The target is a 4Fe-4S ferredoxin-type domain-containing protein from Gammaproteobacteria.

Target sequence: MTEESLASPGRRALFRRFSKPEPVELPQSKYPRPPWAQENRAFLSLCNRCNLCVENCPRRVLRKSEEDLPVLNNTPVLSLDYGSCDYCGECVDHCPTGALSREKGTQIQTVATLSGNCQRALDPYCDLCVDACTEKAIDLNPKSIVIDHDKCTGCGECSLDCYSKAISIIKC

Starting nanobody, numbered sequentially along the chain: QVQLVESGGGLVQAGGSLRLSCAASGFTIPPIWMYWYRQAPGKEREWVAAINTVDGSAEYADSVKGRFTISRDNAKNTVYLQMNSLKPEDTAVYYCYVFTLDDYWGQGTQVTVSA

Structure prediction before any mutation:
Amino acid sequence: MTEESLASPGRRALFRRFSKPEPVELPQSKYPRPPWAQENRAFLSLCNRCNLCVENCPRRVLRKSEEDLPVLNNTPVLSLDYGSCDYCGECVDHCPTGALSREKGTQIQTVATLSGNCQRALDPYCDLCVDACTEKAIDLNPKSIVIDHDKCTGCGECSLDCYSKAISIIKC
Amino acid sequence: QVQLVESGGGLVQAGGSLRLSCAASGFTIPPIWMYWYRQAPGKEREWVAAINTVDGSAEYADSVKGRFTISRDNAKNTVYLQMNSLKPEDTAVYYCYVFTLDDYWGQGTQVTVSA
């Protein structure tokens, strides 16, 4: 019985006989956050959209997001389509609010996954991604590869070296 | 202690105007987003408007676009909702909402629009 709800997009209302509404569940970006981002609520409450992390990334793998929801729009995201992250820490060290934090944030925000056709099916000597991975997270098999997600740091080097574009770097 | 205090509600005839205020205090870091929600009798609480207190950008629910304007006074940590061309269906309790690590709701202010 009792109804109360929150009109936020994408929210599901939970009901009980309370004098106050259910906690608001904040939307999550579909894009990965910069390294050392705090969990979503803390990040959204602390990020002032100053973009100092974007401006100070030497590899230019951070950008301002374009998202429909205002709370997500213009927040920094990691994009590894044309570059890799070496975890230099310029982003976290230039964050004035602690939305990125070495102590409270999570360094690794991405993972490599096999999402396309691996060239090894046609060229069994292809091993560029194995050579690119400093964490040795990638093993070969006769027609494909296996990625160990526990070893992967999400740096993006393997995806850049894969000329068949079989590896995607996704939010973890 | 954190407080959100709404004011400015009341009874108004259709076509009239009201200006709501929400004063925020007790926050260690000022909230970046401030929201207005409303809840009509027997209905779910719904989003009305939002403002980014850093850059001043505002967004509105479709039902109020062109009639309502959200604005801010960062020196006072206060946001306003100017409601023009009011309709009976705007009758509701209007709530101020912010989030930080937790959710904070004001106590609400009643707006009643008579035909």

All structures and binding changes described here come from computational prediction, and none has been measured in the laboratory.

The first variant carries N52Y in the binder's CDR2, and its predicted affinity is higher. The asparagine only grazes target R49, whereas the tyrosine packs against that arginine, hydrogen-bonds to it and forms another hydrogen bond with the backbone of target N48. The gain probably comes from pairing a broad ring with a hydroxyl that reaches farther than the short amide. This variant becomes the parent.

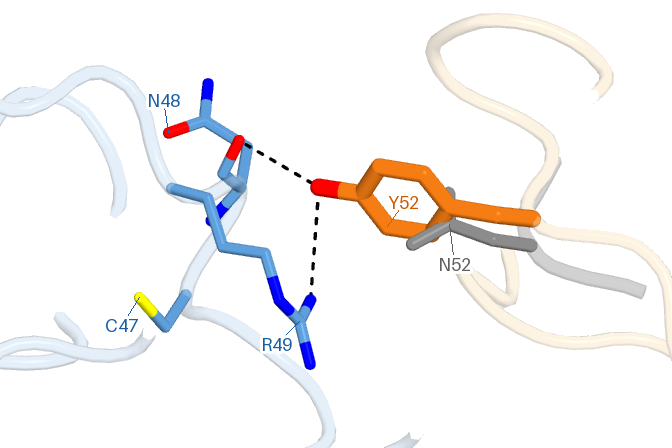
N52Y is shown beside target C47, N48 and R49, with the old side chain in gray, the new one in orange and the target's residues in blue. Only one of the repeated predictions is pictured each time, with dashes for its possible hydrogen bonds; the text counts only contacts that most of the models share.

With L101Q in CDR3, predicted binding is greatly reduced. Leucine rests against target A42, but glutamine makes only glancing contact with target Q38, R41 and K104. The binder moves, and its I32 and F99 lose their packing on target L46 and V71, respectively. An alanine methyl group offers an amide no hydrogen-bonding partner, which may explain the preference for leucine. The parent keeps L101.

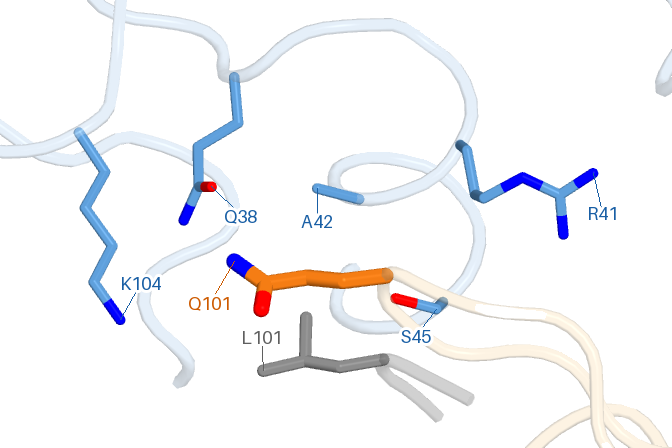
L101Q is shown with target Q38, R41, A42, S45 and K104.

The Y52K variant is a far poorer predicted binder. The parent's tyrosine engages target N48 and R49, while the lysine version cannot be placed reliably on the target. Losing the ring and bringing a positive charge near an arginine are both plausible causes. Tyrosine stays.

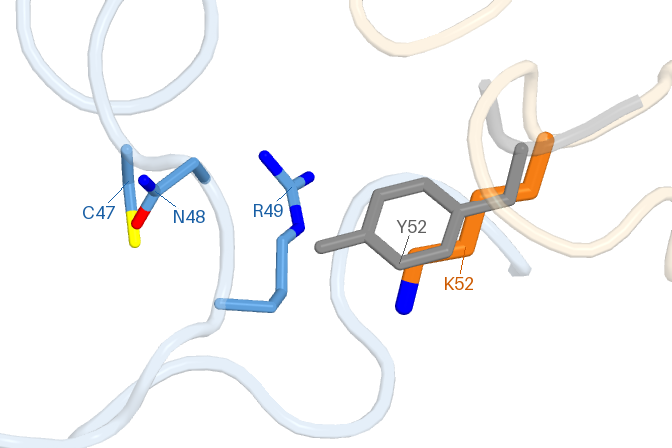
Y52K is shown with target C47, N48 and R49.

When V54L is introduced in CDR2, predicted affinity falls sharply. Valine lies just within reach of target N48, and with leucine no dependable binding arrangement emerges. So slight a contact does not explain the loss, although the loop may favor a compact, β-branched residue. The change is dropped.

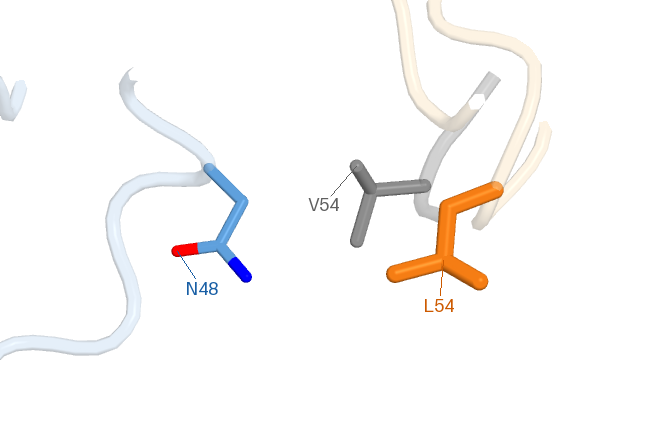
V54L is shown near target N48, with the variant superimposed on the parent's pose.

D102F, in CDR3, gives a variant that is predicted to bind more weakly. Aspartate and phenylalanine both merely brush target R41, so the ring finds little to pack against. Elsewhere, binder Y52 gains packing on target N48 but loses its hydrogen bond to R49. That loss may contribute, as may the removal of a negative charge near R41. D102 is retained.

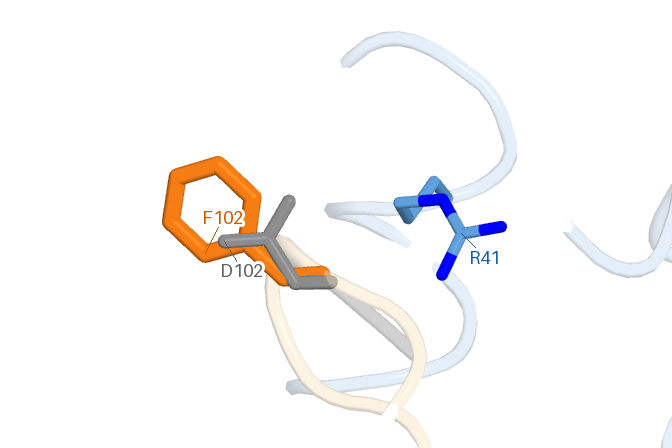
D102F is shown with target R41.

Predicted affinity is much lower after the CDR3 change Y97W. Tyrosine packs against target V24, whereas the tryptophan variant has no well-defined position on the target. The larger indole may not fit the space that tyrosine occupies, so aromatic character alone appears insufficient. The parent is unchanged.

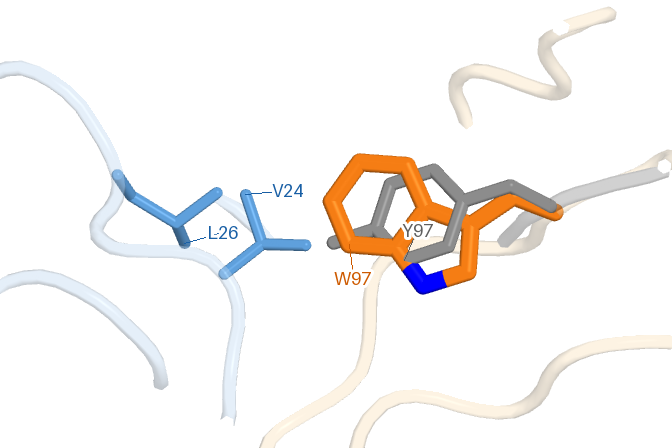
Y97W is shown near target V24 and L26, with the variant overlaid on the parent's pose.

The next variant has D55N in CDR2, and its predicted binding is strongly reduced. The aspartate has no persistent contact with the target, yet replacing it with the similarly sized amide leaves the complex uncertain. Direct contacts cannot account for this, though the charge might support the loop or attract the target from a distance. Aspartate is kept.

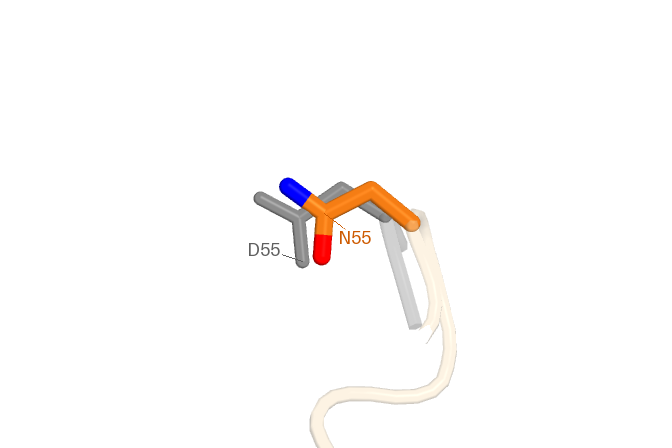
D55N is shown with the variant overlaid on the parent's pose and no target residue close enough to draw.

Y35R, in CDR1, produces a much poorer predicted binder. The tyrosine makes only light contact with target V71, and the arginine variant yields no trustworthy complex. A charged guanidinium group may be costly to accommodate beside this nonpolar part of the target. Y35 remains.

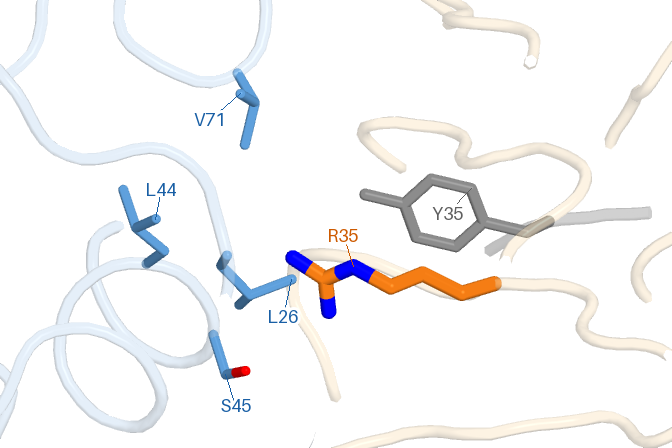
Y35R is shown with target L26, L44, S45 and V71.

A variant with T100Y in CDR3 is predicted to bind far more weakly. Threonine sits at the fringe of target R41 and S45, and with tyrosine the binder's placement becomes unclear. The large ring could disturb the loop between binder F99 and L101, both of which pack on the target. The change is not carried forward.

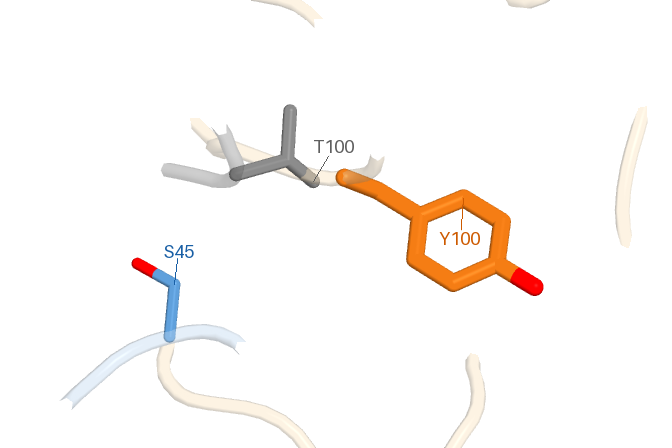
T100Y is shown with target S45.

With E59W in CDR2, predicted affinity rises substantially. Both side chains pack against target P70, but tryptophan offers a broad aromatic face of the kind that often stacks well on proline. The binder also repositions, giving up the hydrogen bond from its Y52 to target R49 and the packing of its D103 on target P23. A better-matched surface at P70 may outweigh these losses. This variant, carrying N52Y and E59W, becomes the parent.

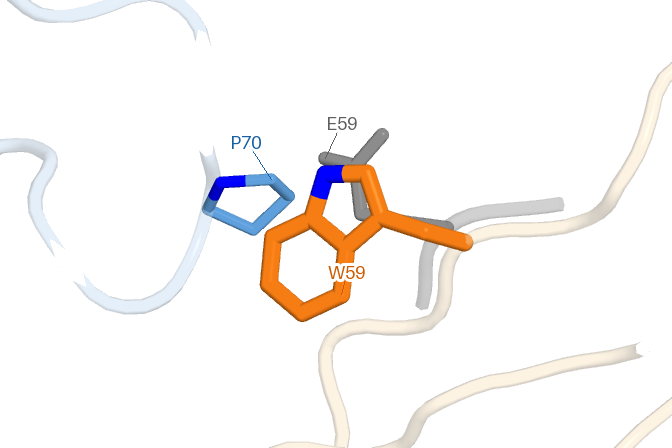
E59W is shown with target P70.

Changing the same position again, with W59Q, makes predicted affinity much lower. Glutamine still packs on target P70, although the binder's orientation changes. Glutamate and glutamine both reach the proline and both fall short of tryptophan, which suggests that the benefit lies in the large ring more than in the removal of a charge. W59 is kept.

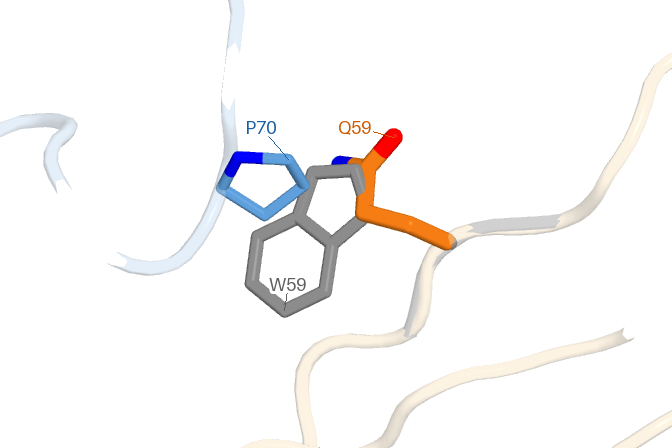
W59Q is shown with target P70, with the parent superimposed on the variant's pose.

Predicted binding is greatly reduced by W33V in CDR1. Tryptophan spans target R49, P70 and V71, while valine holds no lasting contact. As the binder resettles, its I32 picks up target N48 and R49, and its framework R45 packs on target P21, but the backbone of its D102 loses a hydrogen bond to target R41. The new contacts do not compensate, and valine is probably too short to bridge this surface. Tryptophan stays.

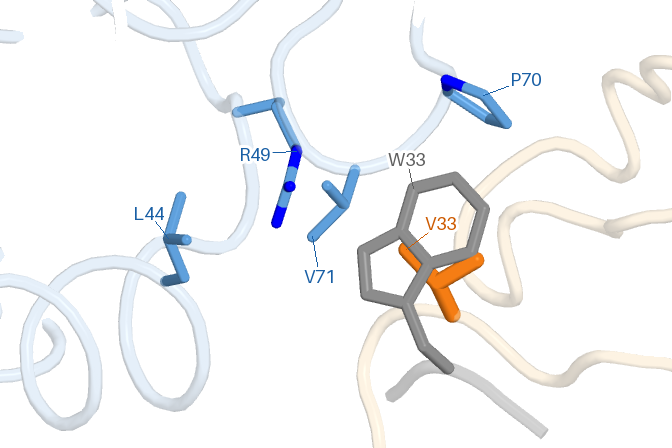
W33V is shown with target L44, R49, P70 and V71.

I29Q, also in CDR1, leaves predicted binding essentially unchanged. Isoleucine packs on target L46, whereas glutamine has no consistent partner and the binder shifts. The L46 contact therefore seems to add little, or the new arrangement makes up for it. With no clear gain, the parent keeps I29.

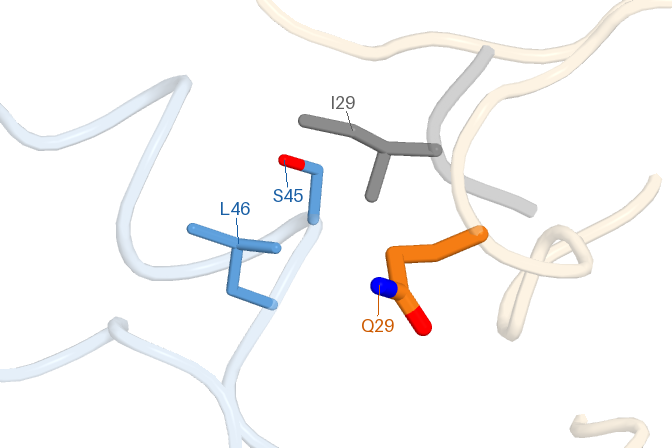
I29Q is shown with target S45 and L46.

L101Q, now made in the parent that contains W59, again gives a poorer predicted binder. This time glutamine packs on target A42 as leucine does, though the binder moves. The penalty is milder than before, perhaps because W59 helps to hold the interface together. In both backgrounds the nonpolar side chain appears to suit alanine better, and leucine is retained.

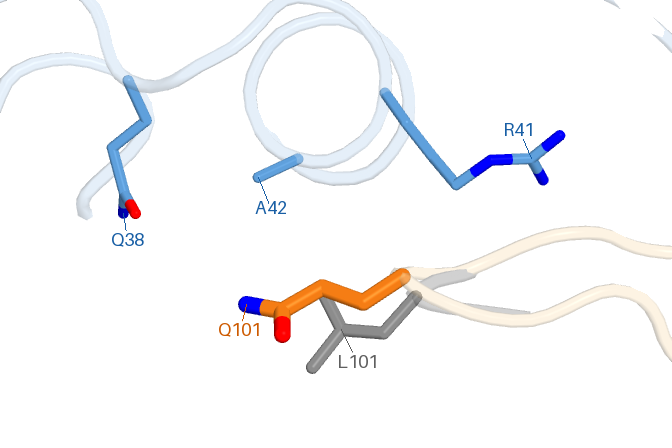
L101Q in the W59 background is shown with target Q38, R41 and A42.

With F99V in CDR3, predicted affinity falls steeply. Phenylalanine lies against target L26, L44, S45 and V71, and the valine variant finds no convincing way to dock. These target residues come from distant parts of the sequence, and a smaller side chain probably cannot fill the space between them. The change is rejected.

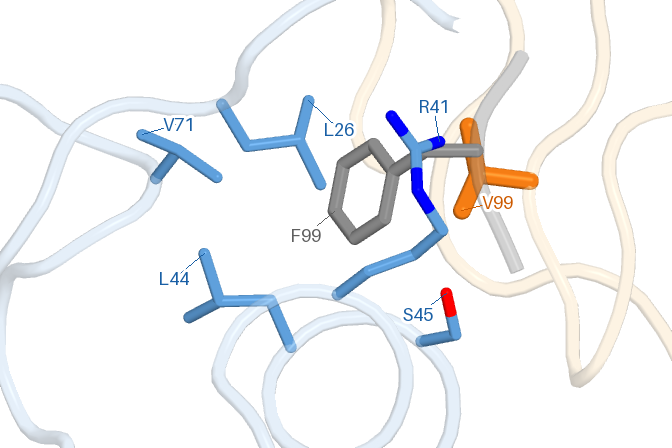
F99V is shown with target L26, R41, L44, S45 and V71.

The best design overall combines N52Y and E59W. It is predicted to bind much more tightly than the starting nanobody, and its interface is modelled with confidence.

Final sequence: QVQLVESGGGLVQAGGSLRLSCAASGFTIPPIWMYWYRQAPGKEREWVAAIYTVDGSAWYADSVKGRFTISRDNAKNTVYLQMNSLKPEDTAVYYCYVFTLDDYWGQGTQVTVSA

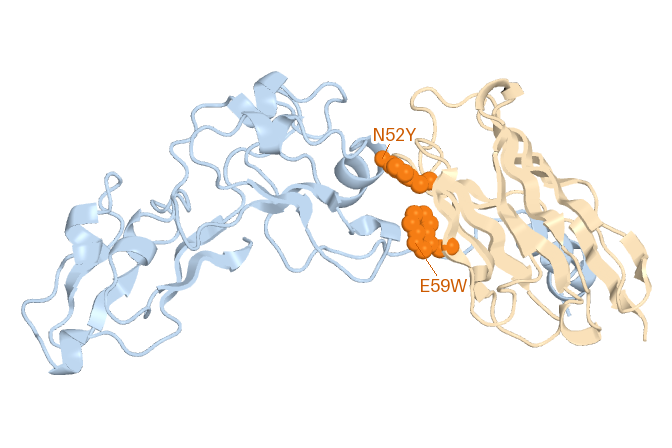
The whole final complex is shown with the target in pale blue, the binder in pale orange and the changed side chains, Y52 and W59, as orange spheres.

For this target, the predictions favor a set of aromatic side chains, each sized to its site. Binder F99 covers the largely nonpolar patch at target L26, L44, S45 and V71, W33 bridges target R49, P70 and V71, and W59 lies on target P70. Binder Y52 packs on target R49 and hydrogen-bonds to the backbone of N48. Tyrosine is preferred to tryptophan at binder position 97, against target V24, and leucine to glutamine at 101, against target A42.

Polar contacts in the final model also center on target R41, which forms a salt bridge with binder D103 and a hydrogen bond with the backbone of D102. D103 additionally bonds to the backbone of target V24, although its importance was not tested by substitution.

The predictions disfavor valine in place of binder W33 or F99, glutamine at 59, positive charge at 35 or 52, and larger side chains at 54, 100 or 102. They also favor keeping aspartate at 55, despite its lack of steady contact, while position 29 tolerates glutamine even though it gives up packing on the target.